# Editing a minibinder against an archaeal HEPN domain protein

The target is a HEPN domain-containing protein from Candidatus Bathyarchaeota archaeon.

Target sequence: MELIDLASRGWALRYLREARAELRLAKEEPSLSLMFSLEAARKAQACIYHCLGSAQALEMLVLDAVMEHKTPSDKVIRLLMATEQLIHAISGTEDPREAYRLASGAVELAARVVREVLGRGEGER

Starting minibinder: MKLTKEQRELVEALLQNPGSPEAVWEKHGPGLSKEEVIRILREWAREEPEDADIVAYSVEVFRQM

Folding the sequences together gives this model.
């Protein structure tokens, strides 16, 4: 069986797919771009939480911390902090271009987390 | 060749409800074998490459049933 729970993997992938759809709407609907950008970032956050809610995902982050001489809690805390900071910044701006850029960053972060959780385990096995 | 409206609704429901594949199958694809569902899912991935990862997940779930 995979290191990450199948249900958690499915939900993480669903939230990432939805986050990408919200970004497309933010680009296509300027009058609602702030709202869609915020939704995209929150879906990206949900994706990351599902990746981290699998205890096995933390094992990959521990390996990274050992290889780089860092603690696992520092990396997870930094990841969660970065995600919250992006959402807060999006909520505080009235500039739709800035909101879109920040939301795109959040979605890219979520995509990287998914790739680390899924790709590293699959590539080494 | 081209997915029907009903087949597209099945795939969208599967991708939106990754924790409930049996319920979605019963509601949206009664009478389809799991091999037919897998075939429909793979056709979706050909049309929508961005969904390849979540489709692969759904295919694996059906294979394990």
């Amino acid at each position: 069986m995979e290191l990450i729970d199948l249900a958690s993997r499915g939900w993480a992938l669903r939230y990432l797919r939805e986050a990408r759809a919200e970004l497309r709407l933010a680009k296509e609907e300027p009058s609602l771009s702030l709202m869609f950008s915020l939704e995209a970032a929150r879906k990206a956050q949900a994706c990351i939480y599902h990746c981290l809610g699998s205890a096995q995902a933390l094992e990959m982050l521990v390996l990274d911390a050992v290889m780089e001489h860092k603690t696992p809690s520092d990396k997870v805390i930094r990841l969660l902090m970065a995600t919250e900071q992006l959402i807060h910044a999006i909520s505080g701006t009235e500039d739709p271009r800035e909101a879109y850029r920040l939301a795109s960053g959040a979605v890219e972060l979520a995509a990287r987390v998914v790739r680390e959780v899924l790709g590293r385990g699959e590539g080494e096995r | 060749m081209k997915l029907t409206k009903e087949q597209r609704e099945l795939v969208e429901a599967l991708l939106q409800n990754p924790g409930s594949p049996e319920a979605v199958w019963e509601k949206h694809g009664p009478g389809l074998s799991k091999e037919e569902v897998i075939r429909i899912l793979r056709e979706w991935a050909r049309e929508e490459p961005e969904d390849a990862d979540i489709v692969a997940y759904s295919v694996e779930v059906f294979r394990q049933m």

Every structure and binding effect described here is a computational prediction, with nothing measured.

## The binder's contacts around R17 and R20

The first design changes the binder by L15F, and the predicted result is stronger binding. In helix 1, leucine and phenylalanine both rest against the target's R17, but a flat aromatic ring may suit arginine better. Elsewhere, the binder's D53 gains contact with target L13 and a salt bridge to R20, while its P18 and I54 stop touching target R14. This design becomes the reference.

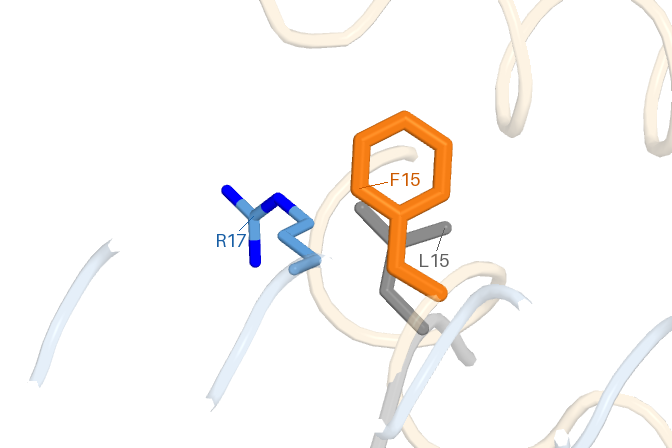
L15F beside target R17, with the old side chain in gray, the new one in orange and the target's residues in blue. Only one of the repeated predictions is pictured each time, with dashes for its possible hydrogen bonds; the text counts only contacts that most of the models share.

With F15V and D53P together, predicted binding deteriorates sharply, and no reliable bound arrangement emerges. Valine offers target R17 less surface than the ring does. Proline removes the charge that pairs with target R20 and may distort the binder's helix 4. Either edit could be responsible.

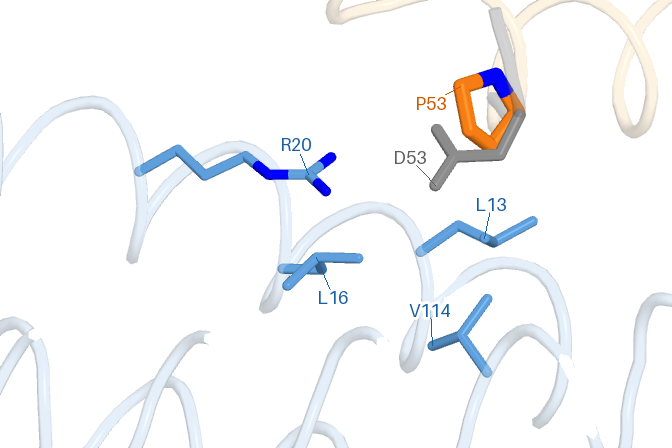
D53P with target L13, L16, R20 and V114.

The pair E12D and F15Q is predicted to strongly disfavor complex formation. In the reference, both helix 1 residues engage target R17, E12 through a salt bridge and F15 through packing. Aspartate keeps the charge but shortens its reach, and glutamine replaces the ring with a flexible polar chain. The model cannot place this binder with confidence, and the two effects cannot be separated.

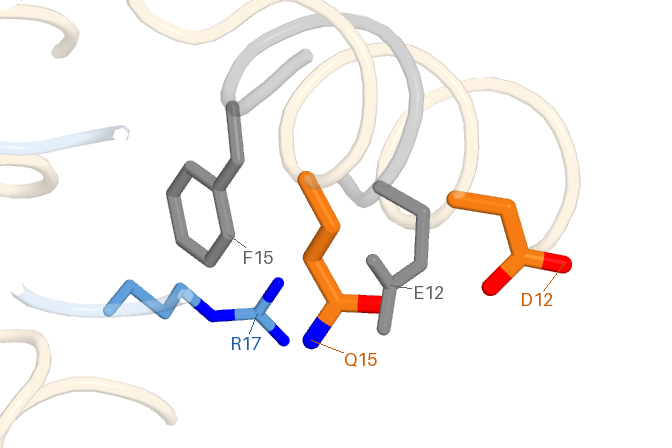
E12D and F15Q near target R17, laid onto the reference's pose.

After E60D, the binder is expected to bind about as before. Neither acid makes a lasting contact with the target from this spot in helix 4, which may be why the shorter one is tolerated. The reference keeps E60.

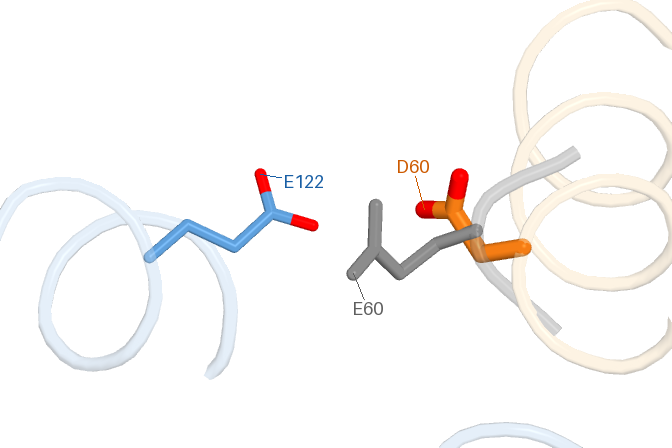
E60D with target E122.

If you make F15Y, predicted binding drops steeply. Phenylalanine lies against target R17, whereas the tyrosine version has no dependable binding geometry. The only addition is a hydroxyl, which may crowd the site or lack a hydrogen-bond partner.

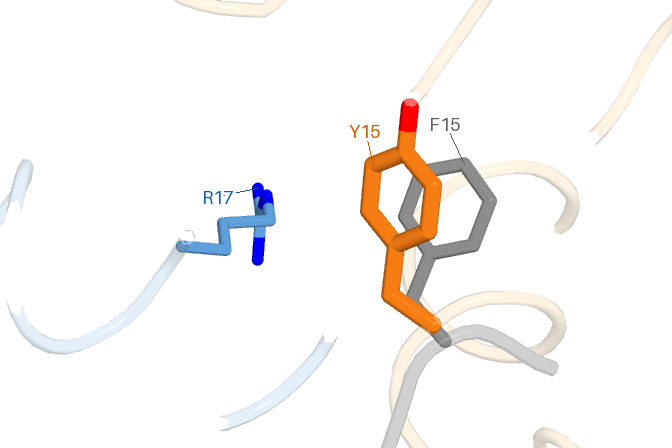
F15Y beside target R17.

Next comes D51Y, and the modelled effect is a severe loss of binding. From a binder loop, D51 both touches target R17 and forms a salt bridge with it. Tyrosine trades that compact negative charge for neutral bulk, which plausibly explains why no convincing complex forms.

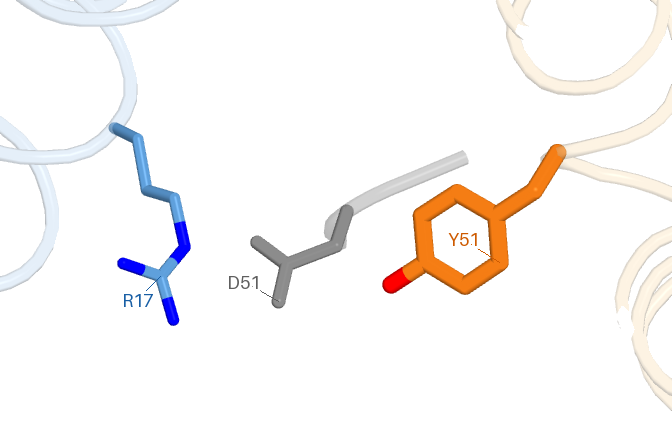
D51Y near target R17, laid onto the reference's pose.

Predicted binding after D53Y deteriorates greatly. The aspartate in helix 4 sits against target L13 and pairs with R20. A tyrosine cannot supply that charge and may be too large for the space, though without a trustworthy pose the cause remains an inference.

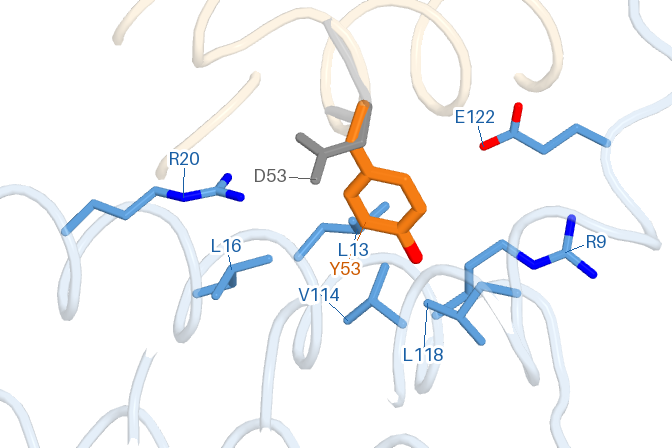
D53Y laid onto the reference's pose, among target residues including L13, L16, R20 and L118.

## The flanking contacts at R14 and R24

Combining Q16V and R63I is predicted to work heavily against complex formation, leaving the binder's position uncertain. Q16 makes a backbone hydrogen bond to target R14, while R63 has no consistent target contact. Valine still has the same backbone atoms, but its branching could disturb the end of helix 1. That makes Q16V a suspect, although R63I may also contribute.

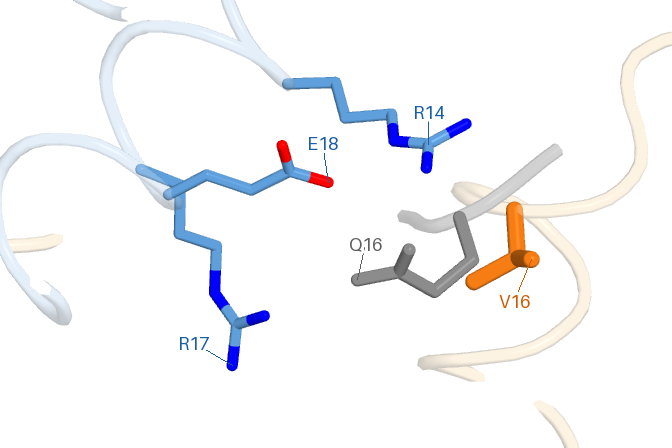
Q16V laid onto the reference's pose, with target R14, R17 and E18.

After E50I, the binder is expected to bind far more loosely. In the reference, this loop glutamate forms a salt bridge with target R24 and a backbone hydrogen bond to R20. Isoleucine puts an oily side chain next to these charged residues, and the prediction no longer settles on a complex. Losing the acid is a plausible cause.

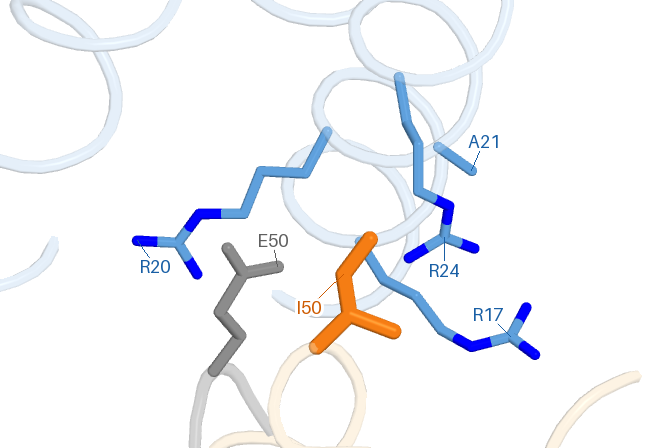
E50I with target R17, R20, A21 and R24.

## Helix 4 and the target's N-terminal stretch

If you make S58N and Q64K together, predicted binding goes up. Position 58 has no persistent target contact as either serine or asparagine. At position 64, glutamine grazes target L6, and lysine instead brushes E2. Opposite charges could help there, but such faint contacts do not really explain the gain, and neither edit is tested alone. Both pass into the new reference.

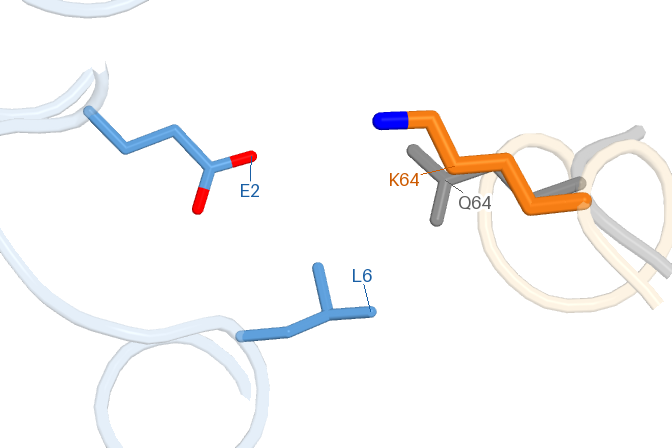
Q64K with target E2 and L6.

The next design carries V61I, and predicted binding weakens. The binder's valine packs against target L6, while the larger isoleucine only skims it. The extra carbon seems to spoil the fit. The binder's E50 picks up a backbone hydrogen bond to target R20, apparently too little to compensate, so V61 stays.

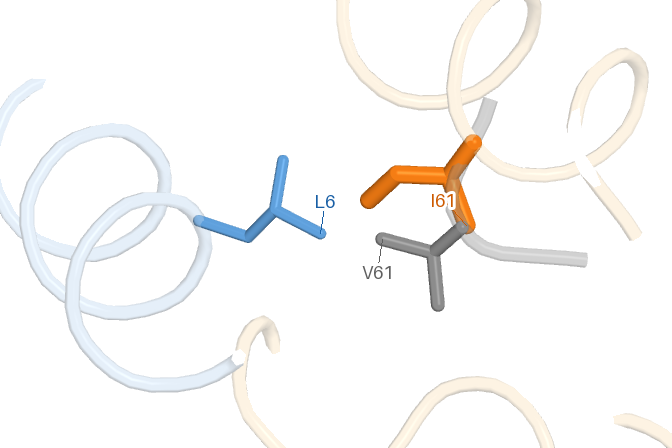
V61I beside target L6.

With Y57R, modelled binding deteriorates drastically, and no credible docking remains. The binder's Y57 hydrogen-bonds to the backbone of target L6 and lies across L6, R9, G10 and L13. Arginine brings a long, positively charged chain to a partly hydrophobic patch that already holds R9, so repulsion and poor fit are both possible.

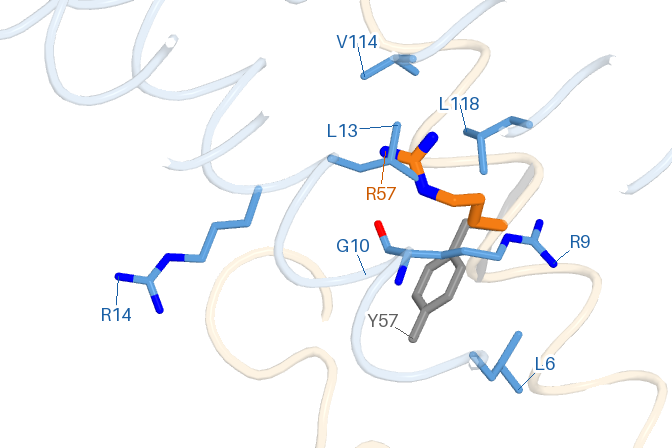
Y57R laid onto the reference's pose, with target residues including L6, R9, G10 and L13.

Together, P18Y and E60W are computed to disfavor the complex by a wide margin. The binder's loop residue P18 nestles against target G10 and W11, and in the current reference E60 forms a salt bridge with target R9. The edits put large rings at both sites, replacing a compact proline and removing an acid. The resulting pose is too uncertain to interpret, and neither edit can be singled out.

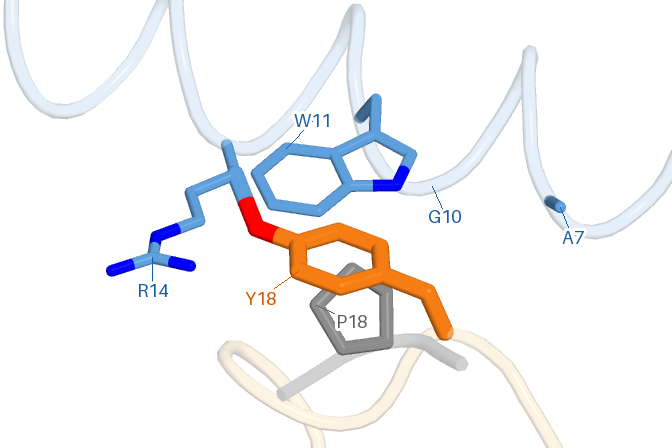
P18Y with target A7, G10, W11 and R14.

After Y57N, the binder is predicted to bind more tightly. Asparagine keeps the hydrogen bond to the backbone of target L6 and the contact with L13, while giving up tyrosine's packing on L6, R9 and G10. Other helix 4 residues gain contacts: D53 with target L118, E60 with L6, and K64 with L3.

A small, neutral hydrogen-bonding side chain may let the helix settle more snugly, which the long, charged arginine would not. This design becomes the reference.

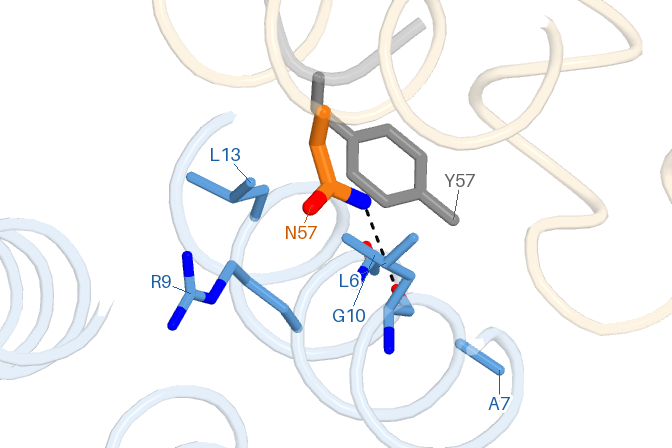
Y57N with target L6, A7, R9, G10 and L13.

## Back at R17

If you make F15Y in this updated reference, predicted binding goes down, though less steeply than before. This time tyrosine still rests on target R17, as phenylalanine does, but the binder's K64 loses touch with target L3. The local contacts do not explain the decline, yet both backgrounds favor the ring without a hydroxyl.

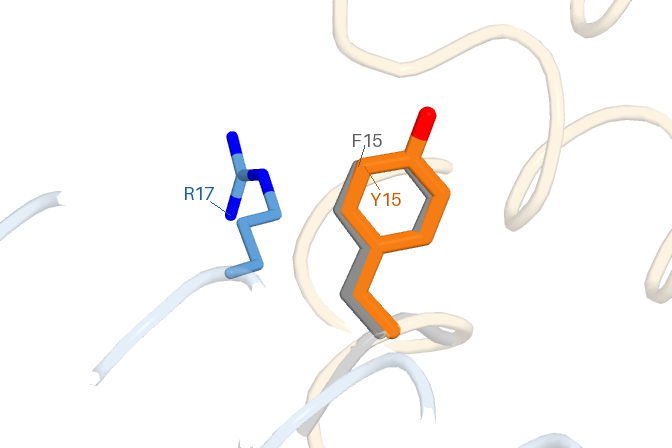
F15Y in the updated reference, beside target R17.

Changing the binder by D51G brings a large predicted loss of binding, with no well-defined complex. Glycine removes the side chain that packs and pairs with target R17, and may loosen the loop. Since both bulky tyrosine and tiny glycine fare badly here, the missing aspartate is a likelier explanation than crowding alone.

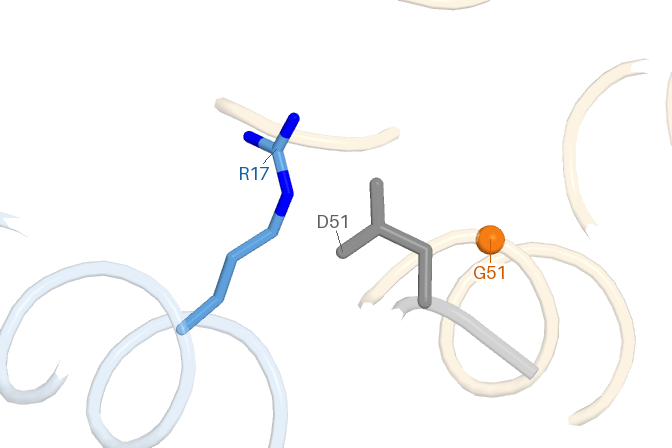
D51G near target R17, laid onto the reference's pose.

## The whole interface

The best design overall carries L15F, Y57N, S58N and Q64K. It is predicted to bind far better than the starting binder, and its interface is modelled with confidence.

Final sequence: MKLTKEQRELVEALFQNPGSPEAVWEKHGPGLSKEEVIRILREWAREEPEDADIVANNVEVFRKM

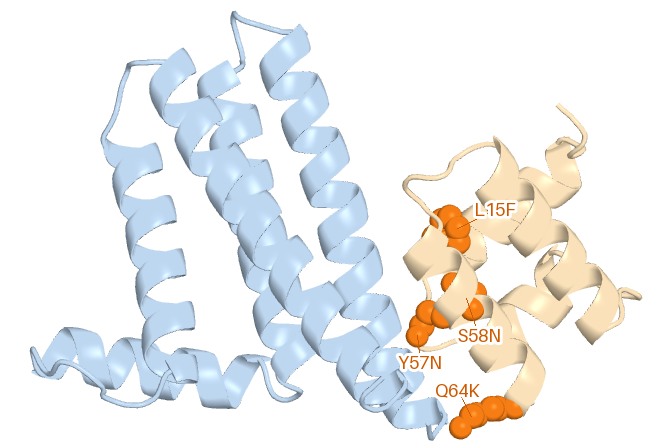
The final complex, with the target in pale blue, the binder in pale orange and the side chains that differ from the start as orange spheres.

The predictions favor a binder that meets this target's arginines with acids. Target R17 is the hub, forming salt bridges with the binder's E12 and D51 and packing against F15 and I54. Position 15 does best with phenylalanine among the residues tried, and E50 adds a salt bridge to target R24. Aspartate is also preferred to tyrosine at position 53, although in the final model its contact is with target L118 and no longer R20.

Toward the target's N-terminus, the predictions favor a close fit from modestly sized side chains. The binder's N57 hydrogen-bonds to the backbone of L6 and joins I54 against L13, while E60 and V61 rest on L6. K64 lies along M1, L3 and L6 and hydrogen-bonds to the backbone of M1. The binder's Q16 holds a backbone hydrogen bond to R14, and P18 covers G10 and W11, though edits at 12, 16, 18 and 64 are only tested in pairs.

The changes to avoid, on these predictions, are removing the acids at 50, 51 or 53, adding a hydroxyl to the ring at 15, placing arginine at 57, and enlarging V61 to isoleucine.